Antibody swaps against a Pleurotus eryngii gag domain protein

A helical aspartate, flanked by another aspartate and a phenylalanine, marks this site on the retrotransposon gag domain-containing protein of Pleurotus eryngii. The binder is an antibody Fv. Every structure here is predicted, and every effect on binding is computed from those structures rather than measured.

Target sequence, possibly one domain of the protein: MDWDTYKEQMRSIFLPVNSEYTTRMSILRMKQGSRPFIDYTLDVMGKNNLLARTDSFMNDDFIRNAIEAGMEADLAVECHRENTNSVVAFKAWMDEVKHLDEKR

Starting design: VH: QVQLVQSGAEMKKPGASVKVSCKASGYTFIFNNMHWVRQAPGQGLEWMGWIIPYTGGTNYAQKFQDWVTMTRDTSINTAYMELRLRSDDTAVYYCARLPTGESEYEGDDWGQGTLVTVSS VL: DIQMTQSPSFLSASVGDRVTITCRASQGIKKYVAWYQQKPGKAPKLLIYAADNLERGVPSRFGGSGSGTEFTLTISSLQPEDFATYYCQQYYRTPLTFGPGTKVEIK

Folding the sequences together gives this model.
């Protein structure tokens, strides 16, 4: 697929104009920063809940991927060391990462 | 609506490789893990691994670790599973989205399956 | 790796019967079990997730229960369209693992 075709596809995905698009994009840009992992995670999930009962609601895979992409770097290193990526169930994964964050 | 459309059936010899494609539509491809599950004739389901389309990161079952390669092309929303074949790899290969939580929006989506027949 | 077993491997029952299928995990997986129905020539279809949550569109005669290492799928009143093979699957940790399946045949 060429660049012009890619641009048209991106337009059709992101040009639905309203609060749903803006909310989804804000979730993708969120970072943990200096706050506790649980506060960051609750903030991400809270924004996703604004999309509840819409076609824009993001499932656990998407939310986990967004959270992992925005988590604090030192915590991500600890998660790698502790092999948290093998935990599949979303709530179980969050609980393990929360525990690691609290220990440091 | 979600659709996972797989490439067609393949007939191969032991030692060859097969690359099965899975084109996704109806959801945000890059933020949803794609699983590969196979089923030998008359047998149960066997998880092979997954790919995270956003990062390209993979997780393979140990049995397949040195035999399978999972990739994706995010520009065409397509996942790929390439397997170096042995005589016992005859199976239907599925791409799938599988549950990972407790959310009411959990669900599953499966491709139609791709029969790969390995014969000497 | 977490091994999943199922019992029975095969059962034959009449329309209207209550059917129970048991799945056991080799280690604790909390409630993270899914149940699938598969008909010949078709991909599996999710029935139950998180041990006891009914997937949207699945008839209410299907139910799930259990936690830890032992889980059940129940069909409260077996219907002709329930002829299929049923699989449990843990999704607590990788590698994801399925039970060997239970084939349900209608008398």
């Amino acid at each position: 697929m060429d660049w012009d075709t890619y641009k048209e596809q991106m337009r059709s995905i992101f040009l639905p104009v309203n609060s749903e698009y803006t909310t989804r994009m804000s979730i993708l840009r969120m970072k943990q920063g200096s706050r506790p992992f649980i506060d960051y995670t609750l903030d991400v999930m809270g924004k996703n809940n604004l999309l509840a009962r819409t076609d824009s609601f993001m499932n656990d895979d998407f939310i986990r991927n967004a959270i992992e992409a925005g988590m604090e770097a030192d915590l991500a290193v600890e998660c790698h060391r502790e092999n948290t990526n093998s935990v599949v169930a979303f709530k179980a994964w969050m609980d393990e990462v929360k525990h690691l964050d609290e220990k440091r | 609506q979600v659709q996972l459309v797989q490439s067609g059936a393949e007939m191969k010899k032991p030692g060859a490789s097969v690359k099965v494609s899975c084109k996704a539509s109806g959801y945000t491809f890059i933020f949803n893990n794609m699983h590969w599950v196979r089923q030998a004739p008359g047998q149960g389901l066997e998880w092979m691994g997954w790919i995270i389309p956003y990062t390209g990161g993979t997780n393979y079952a140990q049995k397949f670790q040195d035999w399978v390669t999972m990739t994706r092309d995010t520009s065409i929303n397509t996942a790929y599973m390439e397997l170096r074949l042995r005589s016992d790899d005859t199976a239907v290969y599925y791409c799938a989205r599988l549950p990972t939580g407790e959310s009411e929006y959990e669900g599953d989506d499966w491709g139609q399956g791709t029969l790969v027949t390995v014969s000497s | 790796d977490i091994q999943m077993t199922q019992s029975p491997s095969f059962l034959s029952a009449s329309v209207g019967d209550r059917v129970t299928i048991t799945c056991r995990a080799s280690q604790g997986i909390k409630k993270y079990v899914a149940w699938y129905q598969q008909k010949p020539g078709k991909a599996p279809k999710l029935l139950i997730y998180a041990a006891d949550n009914l997937e949207r569109g699945v008839p209410s005669r299907f139910g799930g229960s259990g936690s830890g290492t032992e889980f059940t799928l129940t069909i409260s009143s077996l219907q002709p369209e329930d002829f299929a093979t049923y699989y449990c699957q843990q999704y607590y940790r990788t590698p994801l693992t399925f039970g060997p399946g239970t084939k349900v045949e209608i008398k």

Numbering runs sequentially along each chain. Binder residues carry VH or VL, and residues without a prefix belong to the target. At the start, the VH loops meet the region around N59, D61 and F62, while CDR-L3 makes backbone hydrogen bonds to the loop from S86 to A89. Each trial is compared with the baseline, the best design up to that point.

1. Does VL Y91→D sacrifice predicted binding strength? Yes, strength is sacrificed, and the swap is dropped. The CDR-L3 tyrosine shares a backbone hydrogen bond with A89, whereas aspartate only grazes V88 and A89. The whole Fv shifts: VH F31 trades its contacts with L28 and F62 for others, and VH N33 loses its bond to D61. A short, charged side chain probably cannot support the loop against these nonpolar residues as the ring does.

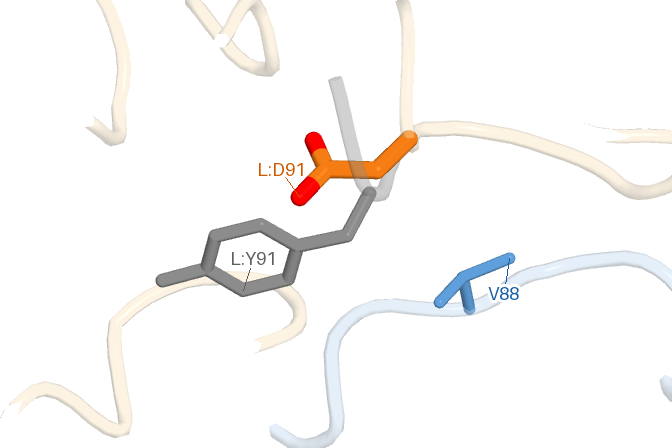
VL Y91→D beside V88, with the old side chain in gray, the new one in orange and the target in blue. The close-ups each come from a single predicted structure, whose polar contacts are dashed; some don't hold up in repeat predictions, and the text doesn't count them.

2. Rate VH S103→L as positive, negative, or null for predicted affinity. Negative, most likely, so serine stays. This CDR-H3 serine brushes F57 and D60, but leucine finds no lasting contact. The binder moves, VH F31 loses its hold on L28 and F62, and VH E102 comes up against the similarly charged D60. A bulky hydrophobic group may fit poorly in this polar stretch of the loop.

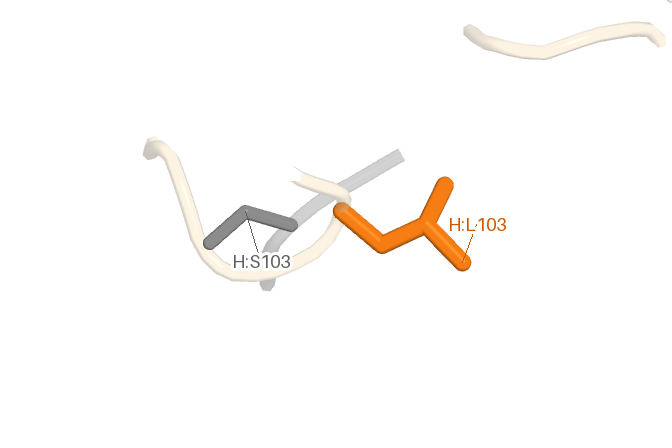
VH S103→L, with the old binder laid onto the new pose and no target residue near enough to draw.

3. Claim: the VH T100→S variant and the baseline are predicted to bind about equally. True or false? False; the variant binds better in the model and becomes the baseline. Both residues, in CDR-H3, hydrogen-bond to D61 and pair backbone to backbone with F90. Serine lacks threonine's methyl group and gives up the contact with V88. No new contact explains the gain, though an unbranched side chain may let the loop settle more easily.

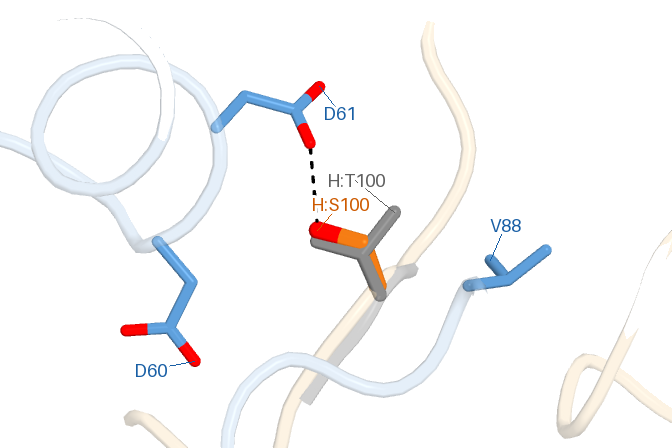
VH T100→S with target D60, D61 and V88.

4. Is the binder predicted to be worse than the baseline after VH N32→R? No, it is expected to bind about the same, and the baseline stands. The CDR-H1 asparagine hydrogen-bonds to N59. Arginine instead rests against N59 and forms a salt bridge with D61, while VH I30 and VH F31 pick up nonpolar contacts. A positive charge suits this acidic spot, but the gains may only offset the lost hydrogen bond.

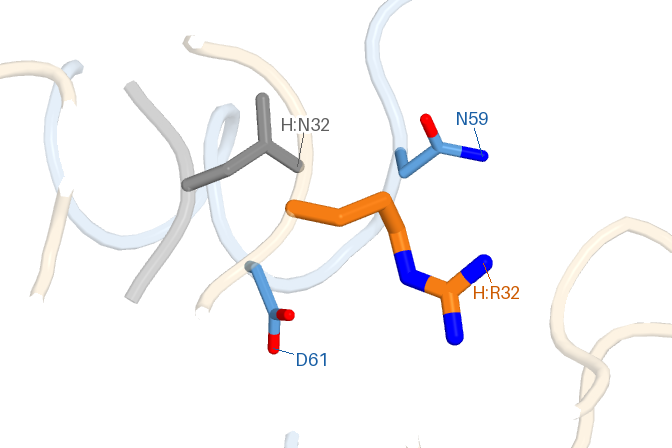
VH N32→R with target N59 and D61.

5. Does VH N32→R / VL P95→D sacrifice modelled binding strength? No, strength improves, and both swaps enter the baseline. Arginine again exchanges the N59 hydrogen bond for a salt bridge with D61, and VH I30 and VH F31 gain contacts. Neither residue at VL position 95 stays in touch with the target. Since arginine alone makes no clear difference, the gain seems to need the aspartate, by itself or in combination. Replacing proline might relax CDR-L3, but the contacts do not show this.

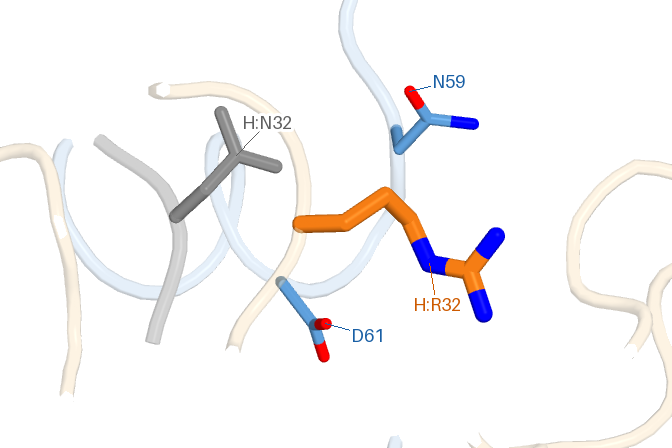
VH N32→R, one of this trial's swaps, with target N59 and D61.

6. Is VH P99→R positive, negative, or null for computed affinity? Positive, most likely, and it is carried forward. Neither residue at this CDR-H3 position keeps a target contact. Elsewhere, VH T28 gains a hydrogen bond to the D55 backbone, and VH E106 no longer lies near the negative charge of D61. The benefit is presumably indirect, through loop shape or a better charge balance opposite an acidic surface.

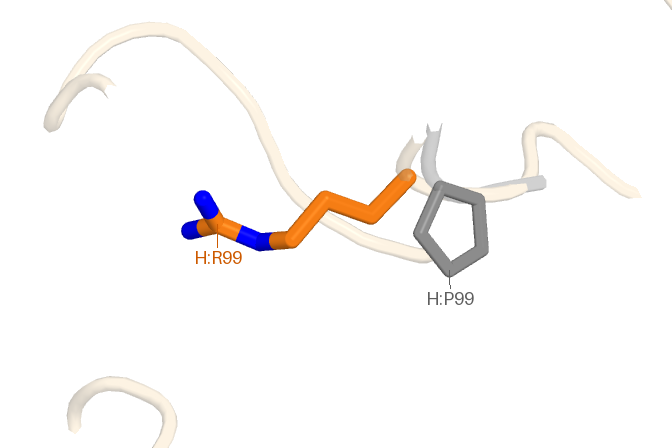
VH P99→R, with no target residue near enough to draw.

7. Claim: the VL K31→D variant and the baseline bind about equally in the model. True or false? True, about equally, so lysine remains. Neither side chain at this CDR-L1 position engages the target, which probably explains why even a charge reversal passes unnoticed.

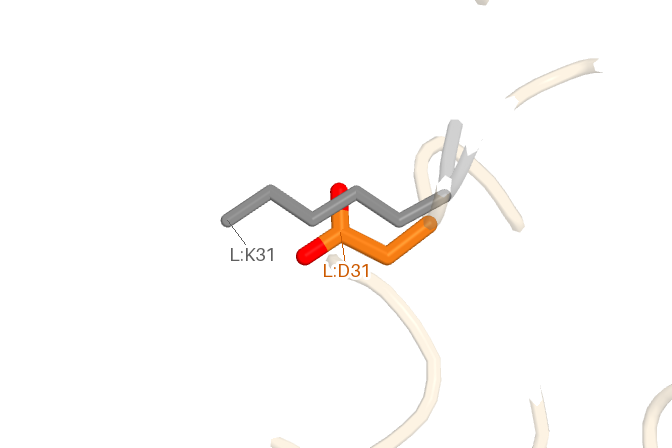
VL K31→D, with no target residue within drawing range.

8. Does VH G101→H leave a worse predicted binder than the baseline? Yes, a far worse one, and glycine is kept. The CDR-H3 glycine only skims D60 and F90. Histidine presses against both and hydrogen-bonds to D60, but VH Y105 and VH E106 lose their hydrogen bonds to N59. The loop probably needs glycine's small size or backbone freedom here. New contacts at one position can come at the expense of the rest of a loop.

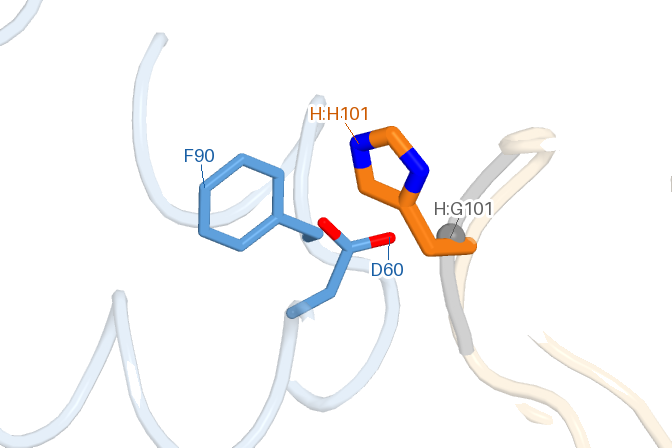
VH G101→H with target D60 and F90.

9. Does VH S100→R sacrifice expected binding strength? No, strength is preserved, though without a gain serine stays. Arginine loses the hydrogen bond to D61, forms no salt bridge in its place, and leans on V88. The backbone bond to F90 survives, as it does with threonine and serine, so it may be this position's most dependable contribution.

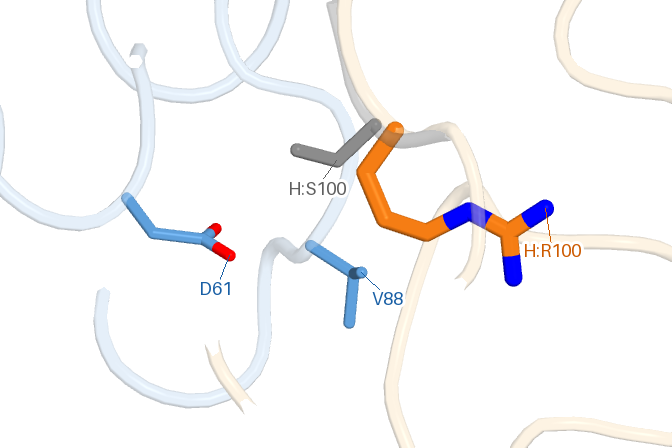
VH S100→R with target D61 and V88.

10. Rate VH T28→Y / VL Y92→V as positive, negative, or null for modelled affinity. Null, most likely, and neither is adopted. In CDR-H1, a hydrogen bond to the D55 backbone gives way to a tyrosine lying against D55. In CDR-L3, valine loses the contact with A92 and the hydrogen bond to E96 but keeps the backbone bond to V88. Both swaps may be harmless, or their effects may cancel.

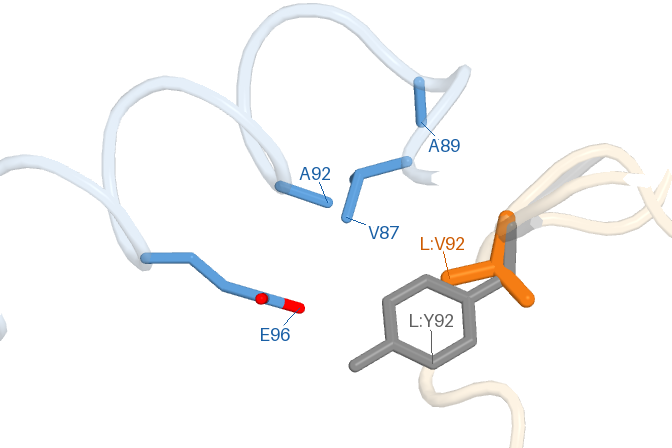
VL Y92→V, one of this trial's swaps, with target V87, A89, A92 and E96.

11. Claim: the VH Y54→D variant matches the baseline in predicted binding. True or false? True, roughly, and the baseline is unchanged. The CDR-H2 tyrosine lies against F62, and so does the much smaller aspartate. This contact apparently does not need an aromatic ring.

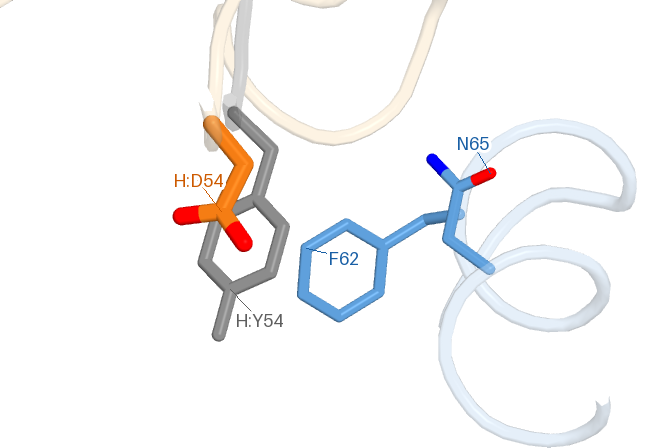
VH Y54→D with target F62 and N65.

12. Is the binder expected to be worse than the baseline after VH N33→D? No, about the same, and asparagine stays. Both CDR-H1 residues touch D61 and hydrogen-bond to it through the backbone. Aspartate also places a negative charge beside D61, which would ordinarily repel. The preserved bond, and perhaps the neighbouring VH R32, may keep the cost low.

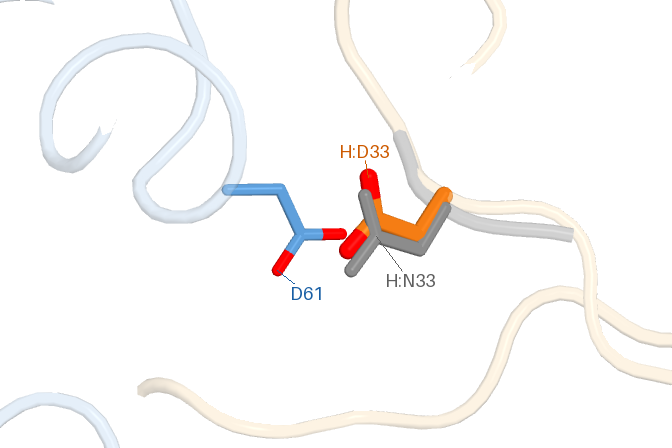
VH N33→D with target D61.

13. Does VH Y54→F sacrifice computed binding strength? No, strength is preserved, and the swap is not taken up. Phenylalanine meets F62 as tyrosine does, so the hydroxyl group seems to contribute little.

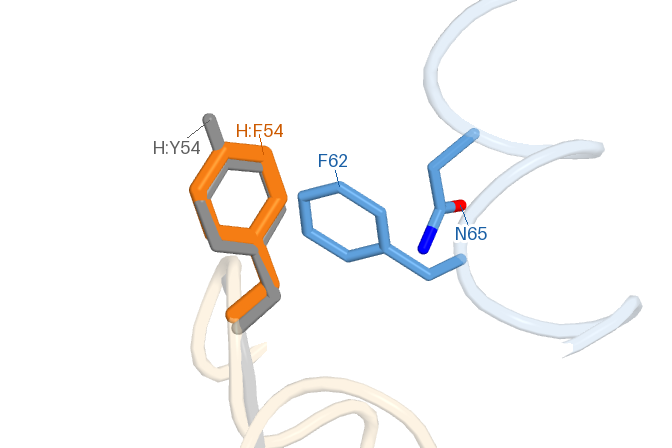
VH Y54→F with target F62 and N65.

14. Would you call VL L96→E positive, negative, or null for predicted affinity? Null, most likely, so leucine remains. This CDR-L3 residue touches V88 before and after. Glutamate's methylene groups may stand in for leucine while its charge avoids burial.

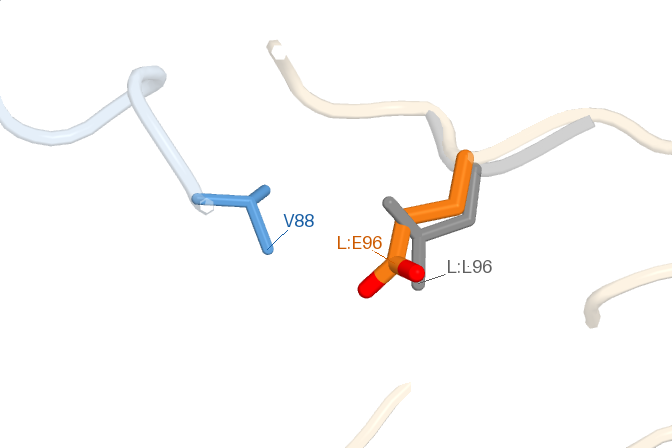
VL L96→E with target V88.

15. Claim: the VH R32→K variant and the baseline have about equal modelled affinity. True or false? True, and arginine is retained. Lysine keeps the contact with N59 and the salt bridge with D61, and also lies along D61. Either long, positive side chain appears able to do this job.

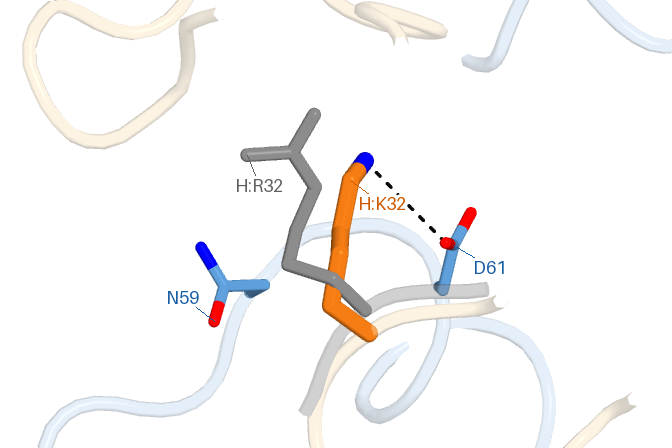
VH R32→K with target N59 and D61.

16. Is the binder worse than the baseline, by prediction, after VH F31→V? Yes, it is predicted to bind worse, and phenylalanine stays. In CDR-H1, the ring spreads across S56, F57, M58, N59 and F62. Valine reaches only N59 and F62, and VH I30 loses touch with F62. A new backbone bond to F62 does not make up the difference, which suggests that this patch needs a large side chain to cover it.

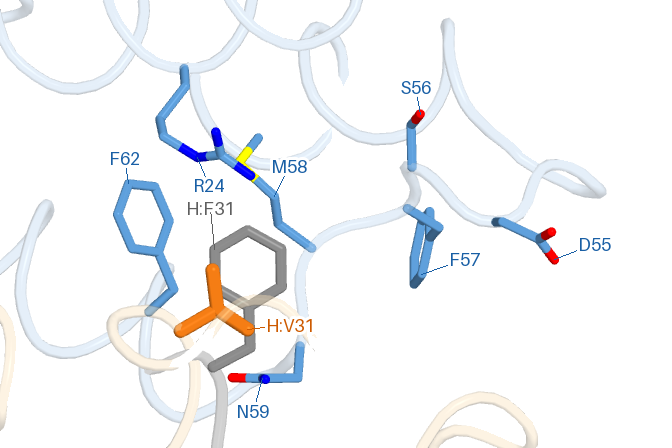
VH F31→V with target R24, the stretch from D55 to N59, and F62.

17. Does VH Y54→N sacrifice predicted binding strength? No, strength is preserved, and the baseline holds. Asparagine still touches F62, like tyrosine, aspartate and phenylalanine, so the position looks permissive. VH T28 loses its bond to the D55 backbone at no evident cost.

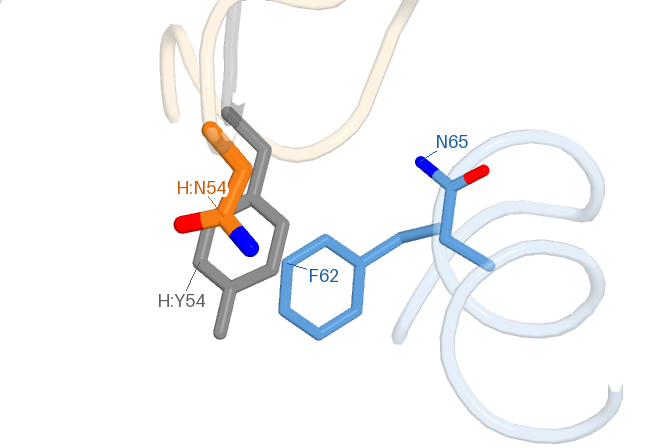
VH Y54→N with target F62 and N65.

18. Rate VL Y92→V on its own as positive, negative, or null for expected affinity. Null, most likely, so tyrosine stays. Valine again keeps the backbone bond to V88 and loses A92 and E96. Meanwhile VH Y54 reaches N65, and VH E102 forms a salt bridge with K91. Either the tyrosine side chain matters little or these gains compensate. The result also suggests that VH T28→Y is close to neutral in trial 10.

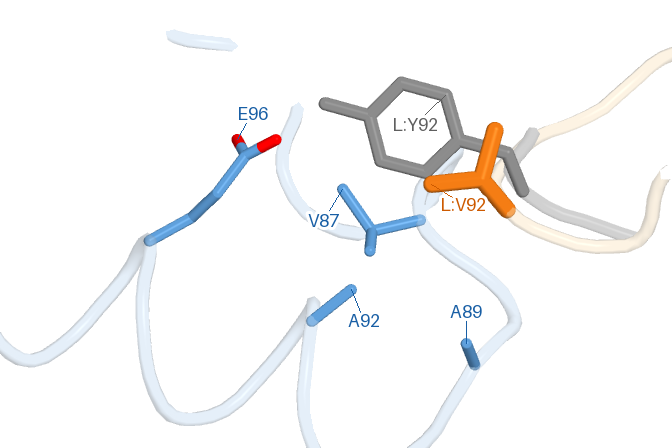
VL Y92→V with target V87, A89, A92 and E96.

The best design overall is the baseline set in trial 6, carrying VH N32→R / VH P99→R / VH T100→S / VL P95→D. It is predicted to bind far better than the starting design, with a confidently modelled interface.

Final design: VH: QVQLVQSGAEMKKPGASVKVSCKASGYTFIFRNMHWVRQAPGQGLEWMGWIIPYTGGTNYAQKFQDWVTMTRDTSINTAYMELRLRSDDTAVYYCARLRSGESEYEGDDWGQGTLVTVSS VL: DIQMTQSPSFLSASVGDRVTITCRASQGIKKYVAWYQQKPGKAPKLLIYAADNLERGVPSRFGGSGSGTEFTLTISSLQPEDFATYYCQQYYRTDLTFGPGTKVEIK

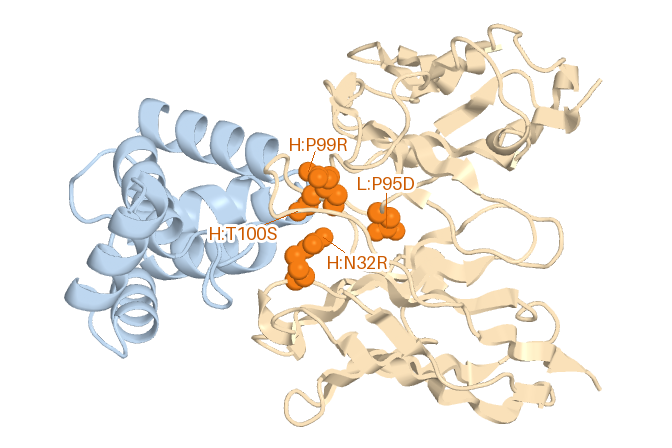
The final complex, with the target in pale blue, the binder in pale orange and the side chains that differ from the start as orange spheres.

The predictions favor a binder that holds both the S56–F62 stretch and the S86–F90 stretch. On the first, they favor a large ring at VH F31 and a CDR-H3 that keeps VH Y105 and VH E106 bonded to N59. Arginine or lysine at VH position 32 bridges to D61, although arginine alone brings no clear gain. On the second, they favor backbone pairing from VH S100 and from VL Y91, VL Y92, VL R93 and VL T94, with tyrosine kept at VL position 91. The salt bridge from VL R93 to E96 is present in both the starting and final designs but is untested.

Within the loops, the models prefer serine to threonine at VH position 100, glycine at VH 101 and serine at VH 103. They also favor VH R99 and, alongside VH R32, VL D95, neither of which holds a direct contact. VH positions 33 and 54 and VL positions 31, 92 and 96 tolerate the swaps tried. The predictions argue against shrinking VH F31, putting aspartate in place of VL Y91, and adding bulk at VH S103 or, above all, VH G101.